# Reshaping a nanobody against a DUF7793 protein

The target is a DUF7793 domain-containing protein from Crocinitomicaceae.

Target sequence: MNDLVELKKASVEKQDPDVLITRYRDGVSISEADAKEIDGAHLTMSQGNDMFIIVDLTFGDAQISSEAEEYFVYKGKMIPYIKGIAIISKHKSSFFAKLFGRSTKTLYPTKEFITFEEAQDWFKKLR

Starting nanobody, numbered sequentially rather than by an antibody scheme: QVQLQESGGGLVQPGGSLRLSCAASGSIDSDFILGWYRQDPGKGRELVALILSEDSRAYAGSVKGRFTISRDNAKNTVYLEMSSLKPEDTAVYYCNAIDTKYPRNPPFFWGQGTQVTVSS

Co-folded model of the target and the binder:
Amino acid sequence: MNDLVELKKASVEKQDPDVLITRYRDGVSISEADAKEIDGAHLTMSQGNDMFIIVDLTFGDAQISSEAEEYFVYKGKMIPYIKGIAIISKHKSSFFAKLFGRSTKTLYPTKEFITFEEAQDWFKKLR
Amino acid sequence: QVQLQESGGGLVQPGGSLRLSCAASGSIDSDFILGWYRQDPGKGRELVALILSEDSRAYAGSVKGRFTISRDNAKNTVYLEMSSLKPEDTAVYYCNAIDTKYPRNPPFFWGQGTQVTVSS
């Protein structure tokens, strides 16, 4: 049984022991307020443990504002707990492009994949 | 520093309603994430509902549309309004608060729990 919460523009699922999966609804635009919402859900569901995060874009595209990107990269409360971020997408995303363009400023690795299996294999190598 | 005390649990028939309360002893401001969890015997602790900000609430799919989380700042209290209760909602319900003002190791606060039993 995995925790799953429904947010305004996304869902967050916890896969034991250390993976959080964020799935964005199709066509959403993520504001700073939305980023704070998602960050808070990540933090609560982590229960203070270090976590991998999957950003699942296979069910819908999302756009991220500059303020939301800044929040995730520099201001988020989850930042010290992130072991790595895997982005799952079958085509280009503005969210991925903005995050990847700033990846050299984070303390955790970020990588894009086509499938969940590839992302999980990558997490195994990071453990 | 923050202590949480749940109340309002009890025995209720299927289809009934209950309101759980979580009184906080310390000040809770907008930098707190507030939530309700429940623990069903034989299962792990399950996230039920969250207040992530003044305008942001989230729910587990199993309770969405039936449960409402809210807060009363004047009373320093978090509520869980439960309606259309089912036997599978039977659990010990725990209030949770996280003080996000601390960028590393934010304090997680838990109550002692209140039993909710849904049975005919």

Every structure here, and every gain, loss or tie, is computed rather than measured.

## CDR2 beside target E37

Which word fits the binding of the nanobody's S56→F mutant, stronger or weaker? Much weaker, by prediction. Binder S56, in CDR2, rests against target E37 and hydrogen-bonds to it. Phenylalanine trades that small hydroxyl for a large ring with no hydrogen-bond donor, plausibly a poor match for an acidic neighbour, though the modelled structure is too uncertain to show its contacts. The template, meaning the best design so far and the base for each new mutant, remains the starting sequence.

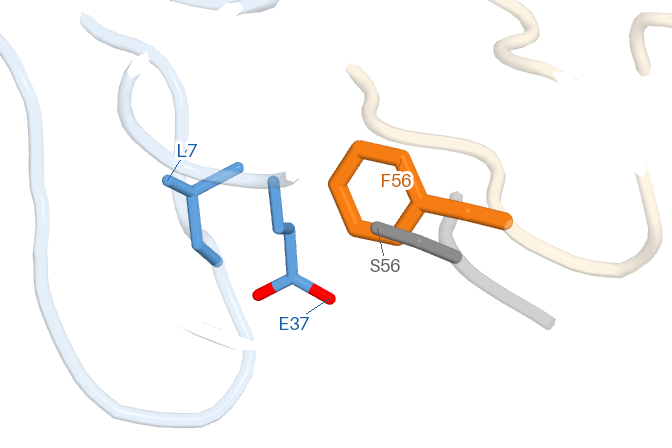
S56→F near target L7 and E37, with the old side chain in gray, the new one in orange and target residues in blue. These views use one predicted model apiece and draw its polar contacts as dashes; the description keeps to bonds found in a majority of the models.

## CDR3 from target K77 and Y81 to Q47

Would N105→R make this binder worse or better at binding? Better, the prediction says. Binder N105, in CDR3, uses only its backbone to hydrogen-bond to target Y81. Arginine forms a salt bridge with target D50, hydrogen-bonds to the backbone of target P80, and lies against P80 and Y81. Meanwhile binder I98 gains contact with target L43, and binder P106 loses it. One comparison cannot tell us which of these changes matters, if any. N105→R enters the template.

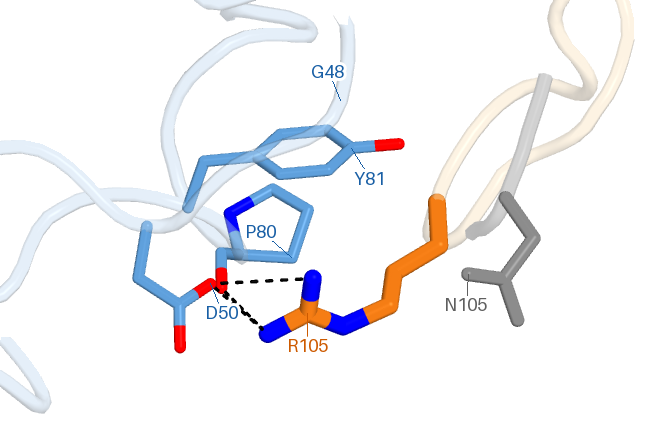
N105→R with target G48, D50, P80 and Y81.

Is Y102→G likely to hurt the interaction? No, it is expected to stay about the same. Binder Y102, in CDR3, only grazes target K77, and glycine makes no lasting contact. Removing a whole aromatic ring with so little effect suggests that it contributes little to the interface. The template keeps tyrosine.

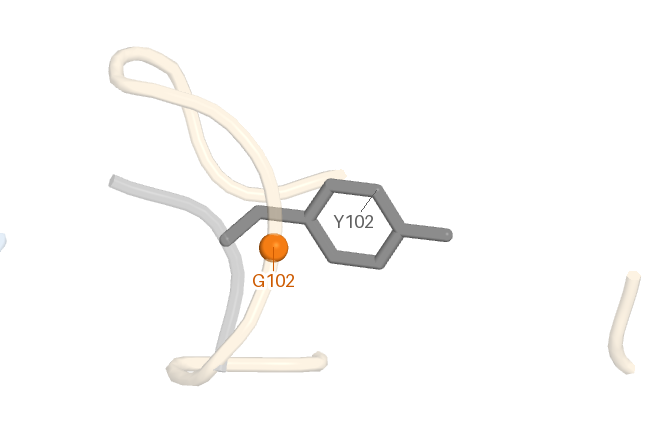
Y102→G, with no target residue near enough to draw.

Does R105→K give better affinity than the template has? No, predicted affinity is about equal. Lysine still leans on target Y81, but lacks the salt bridge to target D50 and the contacts with target P80. Binder P106 regains target L43. Arginine's polar links therefore look dispensable, however attractive they appear in a structure. A tie leaves R105 in place.

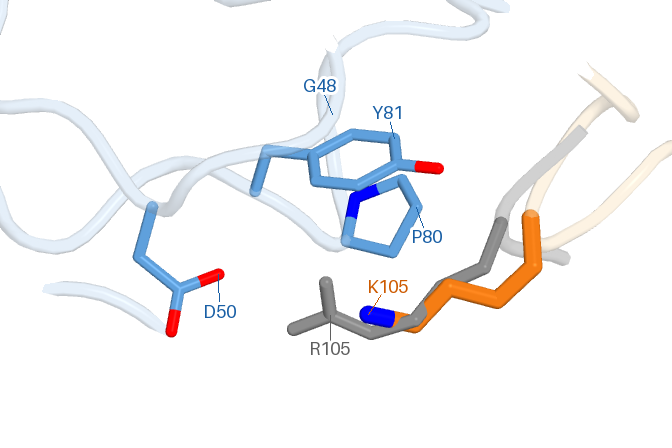
R105→K beside target G48, D50, P80 and Y81.

If F108→Y goes into the binder, is the complex more or less stable? About equally stable, as modelled. Binder F108, late in CDR3, sits against target L43, Q47 and G48. Tyrosine preserves those contacts and adds hydrogen bonds to target S46 and the backbones of L43 and G48. A polar group must give up bonds to water as it enters an interface, which may cancel the benefit. Phenylalanine stays.

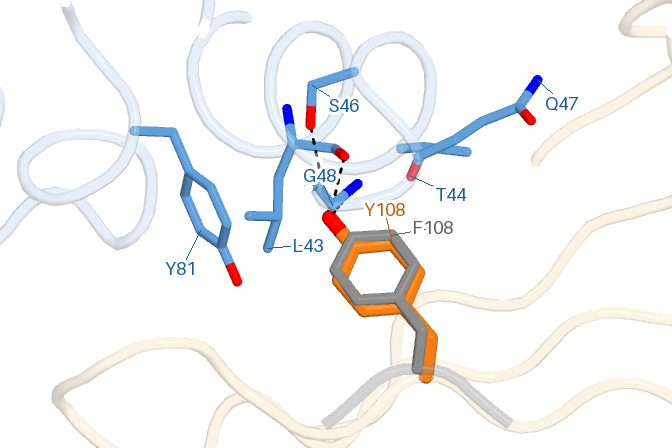
F108→Y among target L43, S46, Q47 and G48.

## The helical face around target E37 and T44

Stronger or weaker: which describes binding with S56→P? Far weaker, in the prediction. Proline still touches target E37 but loses serine's hydrogen bond, and its ring restricts the backbone. Binder L52 trades target A41 for E37, binder L47 stops resting on target D3, and binder E54 gains a salt bridge to target K36. The spread of changes suggests that the binder sits differently, at a cost the new bridge does not repay. The template keeps S56.

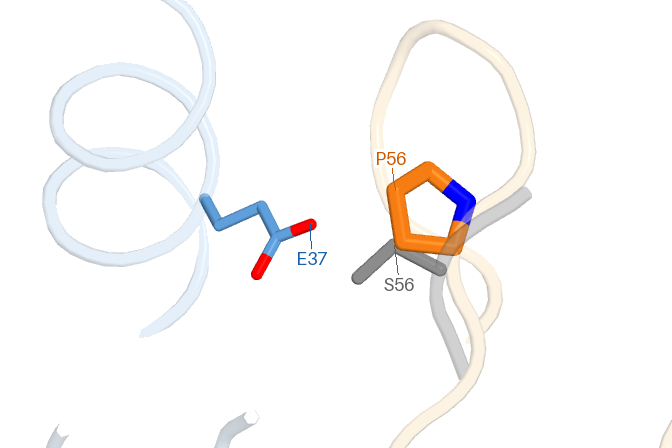
S56→P next to target E37.

Suppose we make I98→T: does the binder get worse or better? Its computed binding is much worse. Binder I98, in CDR3, spans target L43 and T44, while the shorter, more polar threonine reaches only L43. Binder I33 picks up contact with T44, and binder L52 loses target A41. This stretch of helix seems to need the fuller nonpolar cover of isoleucine, which is retained.

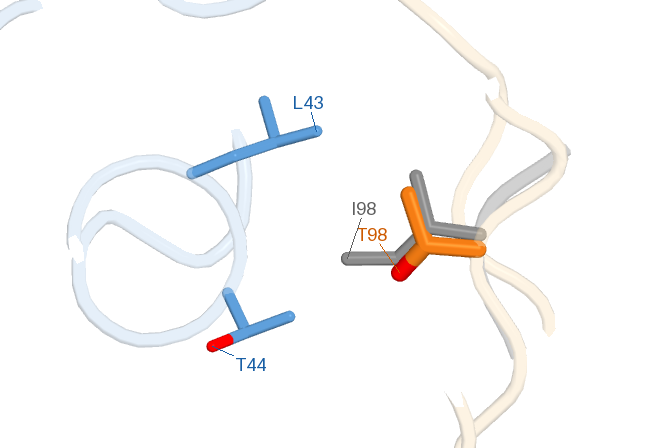
I98→T against target L43 and T44.

Should we expect S56→N to harm the interaction? Yes, it is predicted to. Asparagine both touches and hydrogen-bonds to target E37, as serine does, so that bond alone is not enough. As with proline, binder L52 exchanges target A41 for E37, and binder L47 no longer lies against target D3. Binder E46 now meets D3, and binder Y37 trades a hydrogen bond to target T44 for simple contact. Perhaps even modest extra bulk at position 56 unsettles the fit. Serine stays.

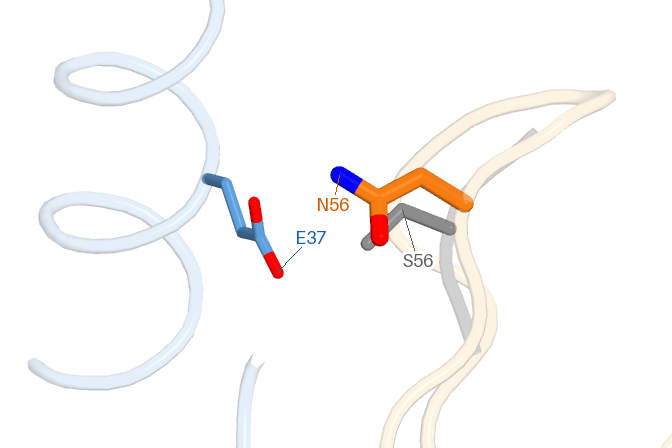
S56→N beside target E37.

Does L50→N improve on the template's affinity? No, modelled affinity is poorer. Binder L50, in CDR2, presses against target T44, and asparagine keeps that contact while adding a hydrogen bond. In the binder's framework, however, Y37 loses a hydrogen bond to T44, and L47 loses both its backbone hydrogen bond and its packing with target D3. A nonpolar side chain may suit the threonine's methyl group better and leave neighbouring bonds undisturbed. The replacement is dropped.

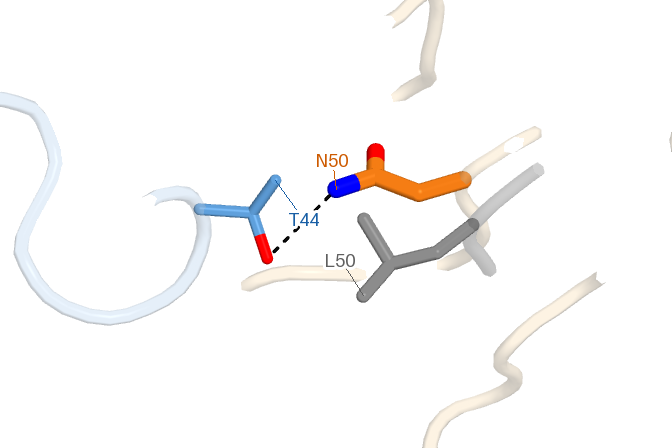
L50→N at target T44.

## The flanks, at target Y81 and the N-terminal strand

With R105→V in the binder, is the complex more stable or less? Its computed stability is about the same. Valine merely brushes target Y81, giving up arginine's links to target D50 and P80. Elsewhere binder I33 gains target T44 and binder P106 gains target L43, which might compensate. Neither length nor positive charge appears necessary here. The template is unchanged.

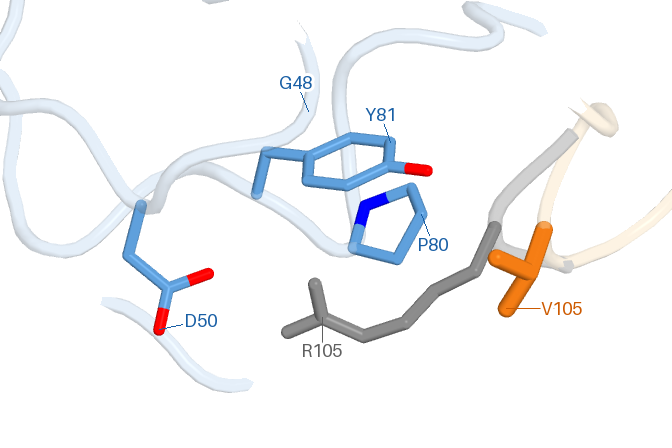
R105→V near target G48, D50, P80 and Y81.

What would you call binding in the Y59→L mutant, stronger or weaker? Neither; it is predicted to be about equal. In the template, Y59 of CDR2 only skims the target strand at L4, V5 and E6, and leucine just skims L4. With so little contact either way, the choice between them probably matters little. Y59 remains.

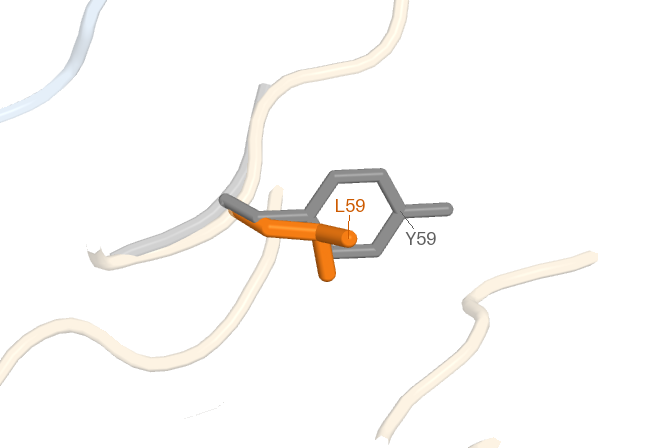
Y59→L, with no target residue within drawing range.

Hypothetically, would A58→E make binding worse or better? Worse, by prediction. Binder A58, in CDR2, lightly touches target V5, E6 and L7. Glutamate makes fuller contact with V5 and L7, but brings its negative charge close to target E37. Binder S56 stops resting against E37, while binder L47 and L52 lose target V5 and A41, respectively. Repulsion and crowding are both reasonable explanations, and the template keeps alanine.

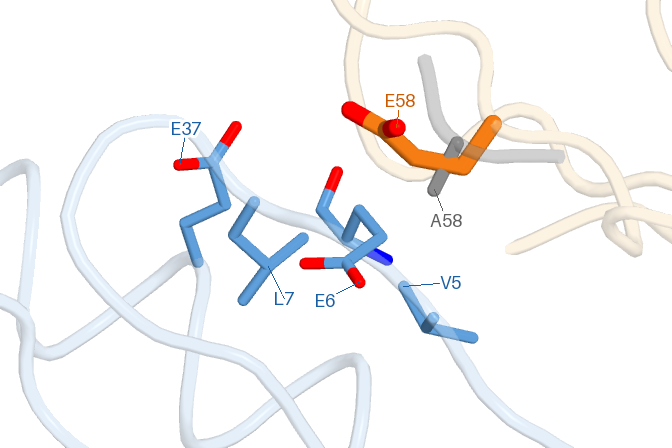
A58→E with target V5, E6, L7 and E37.

Can you say whether R105→T is likely to hurt the interaction? It is expected to leave it about the same. Threonine has only a glancing contact with target Y81 and none of arginine's bonds, while binder I33 gains target T44. Lysine, valine and threonine all roughly match arginine, so the earlier predicted gain may owe more to removing asparagine than to forming a salt bridge. The contacts do not show why. R105 is kept.

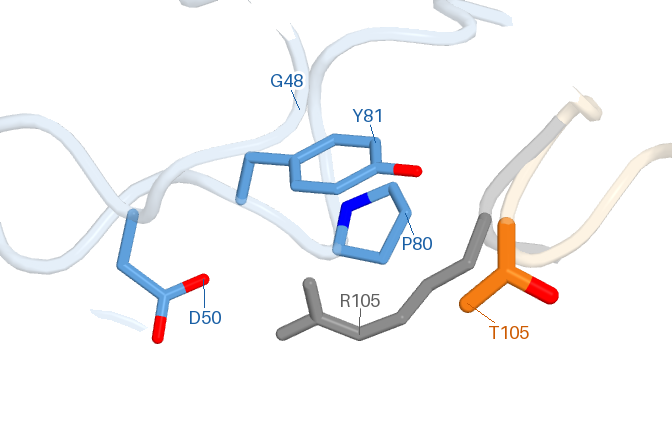
R105→T alongside target G48, D50, P80 and Y81.

## Along the helix from target E37 to L43

Does S56→Y give higher affinity than the template? No, far poorer predicted affinity. Tyrosine reaches target L7, K8 and E37 and hydrogen-bonds to the backbone of K8, but the bond to E37 is gone. Binder L52 again meets E37, binder L47 loses its packing with target D3, and binder Y37 swaps a hydrogen bond to target T44 for plain contact. Taken together, the mutants at 56 suggest a site suited to a small hydrogen-bond donor. The template retains serine.

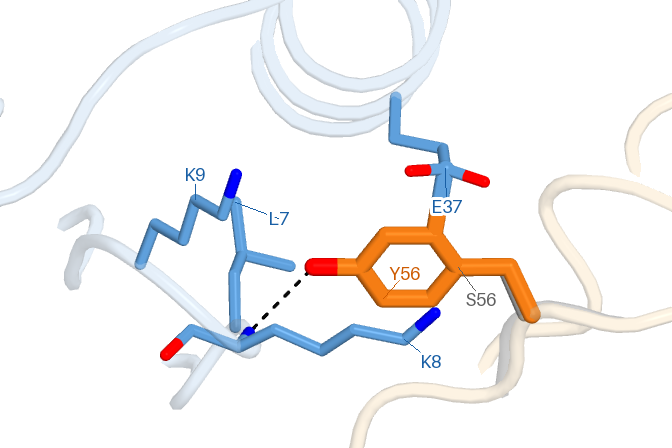
S56→Y among target L7, K8, K9 and E37.

If we put I33→L into the binder, does the complex become more or less stable? More stable, as modelled. Binder I33, in CDR1, lies over target G40, where the absence of a side chain leaves room on the helix. Leucine covers G40 and also reaches target L43. Binder P106 regains L43 too, and binder Y37 exchanges one hydrogen bond to target T44 for close packing, so that exchange is not always a sign of harm. Leucine is the same size as isoleucine but branches farther from the backbone, which points to shape as the likely advantage. I33→L joins N105→R in the template.

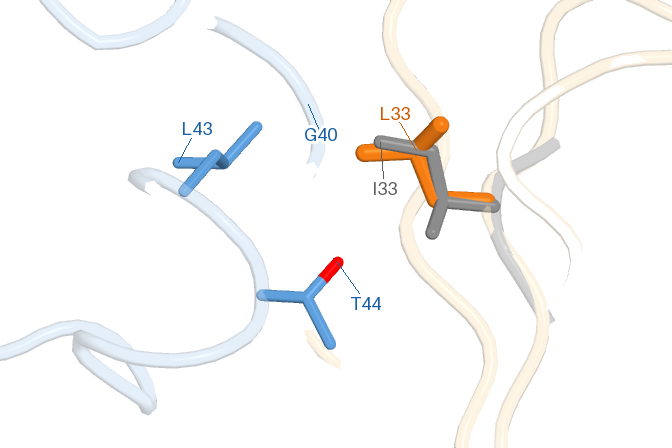
I33→L over target G40, L43 and T44.

Is binding stronger or weaker with P106→A? Neither; the prediction is about equal. Binder P106, in CDR3, nestles against target L43 and Y81 and hydrogen-bonds to Y81 through its backbone. Alanine keeps only the hydrogen bond, which suggests that the ring's contacts add little. Proline stays.

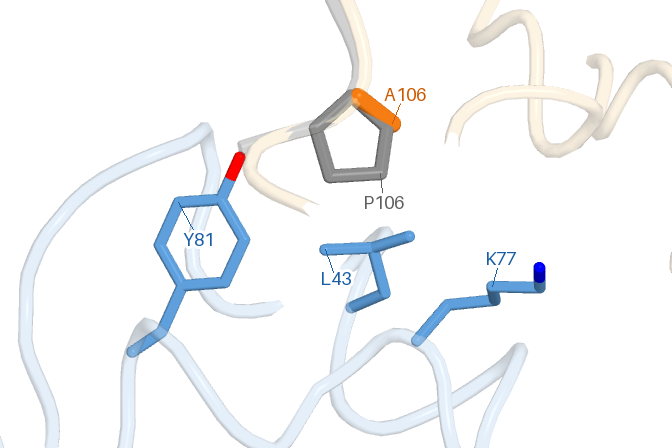
P106→A near target L43, K77 and Y81.

## The whole interface

The best design overall carries I33→L/N105→R. It is predicted to bind better than the starting nanobody, and its interface is modelled with confidence.

Final sequence: QVQLQESGGGLVQPGGSLRLSCAASGSIDSDFLLGWYRQDPGKGRELVALILSEDSRAYAGSVKGRFTISRDNAKNTVYLEMSSLKPEDTAVYYCNAIDTKYPRRPPFFWGQGTQVTVSS

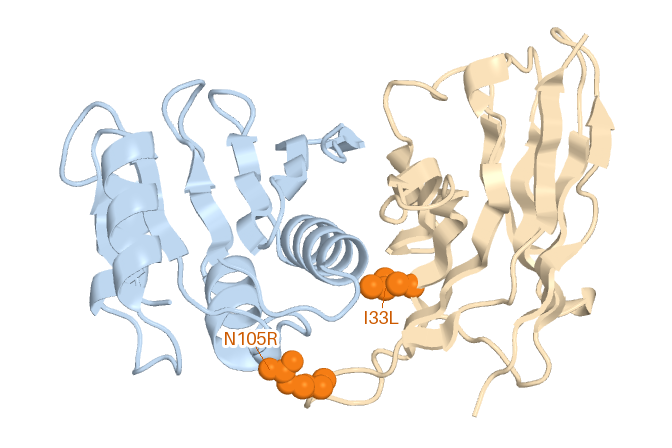
The final complex, with the target in pale blue, the binder in pale orange and the side chains of I33→L/N105→R as orange spheres.

So what does this target want from a binder? The predictions favor well-fitted nonpolar side chains over its helix at G40, A41, L43 and T44, supplied by binder L33, L50, L52 and I98. Leucine does better than isoleucine at 33, while the polar replacements tried at 50 and especially 98 do worse. Beside target E37, they favor serine at binder position 56 over every alternative tried, and alanine over glutamate at 58.

Binder framework residues Y37, R45, L47 and W110 complete the modelled interface around target D3, V5, T44, M45 and Q47, although they, like binder L52, are untested. At binder position 108, either phenylalanine or tyrosine serves. Position 105 prefers arginine to asparagine but accepts lysine, valine or threonine about as well, and positions 59, 102 and 106 each tolerate the smaller residue tried.

The predictions argue against bulk or proline at binder position 56, a negative charge next to target E37, and swapping the nonpolar cover of target L43 and T44 for polar groups, even where the swap adds a hydrogen bond.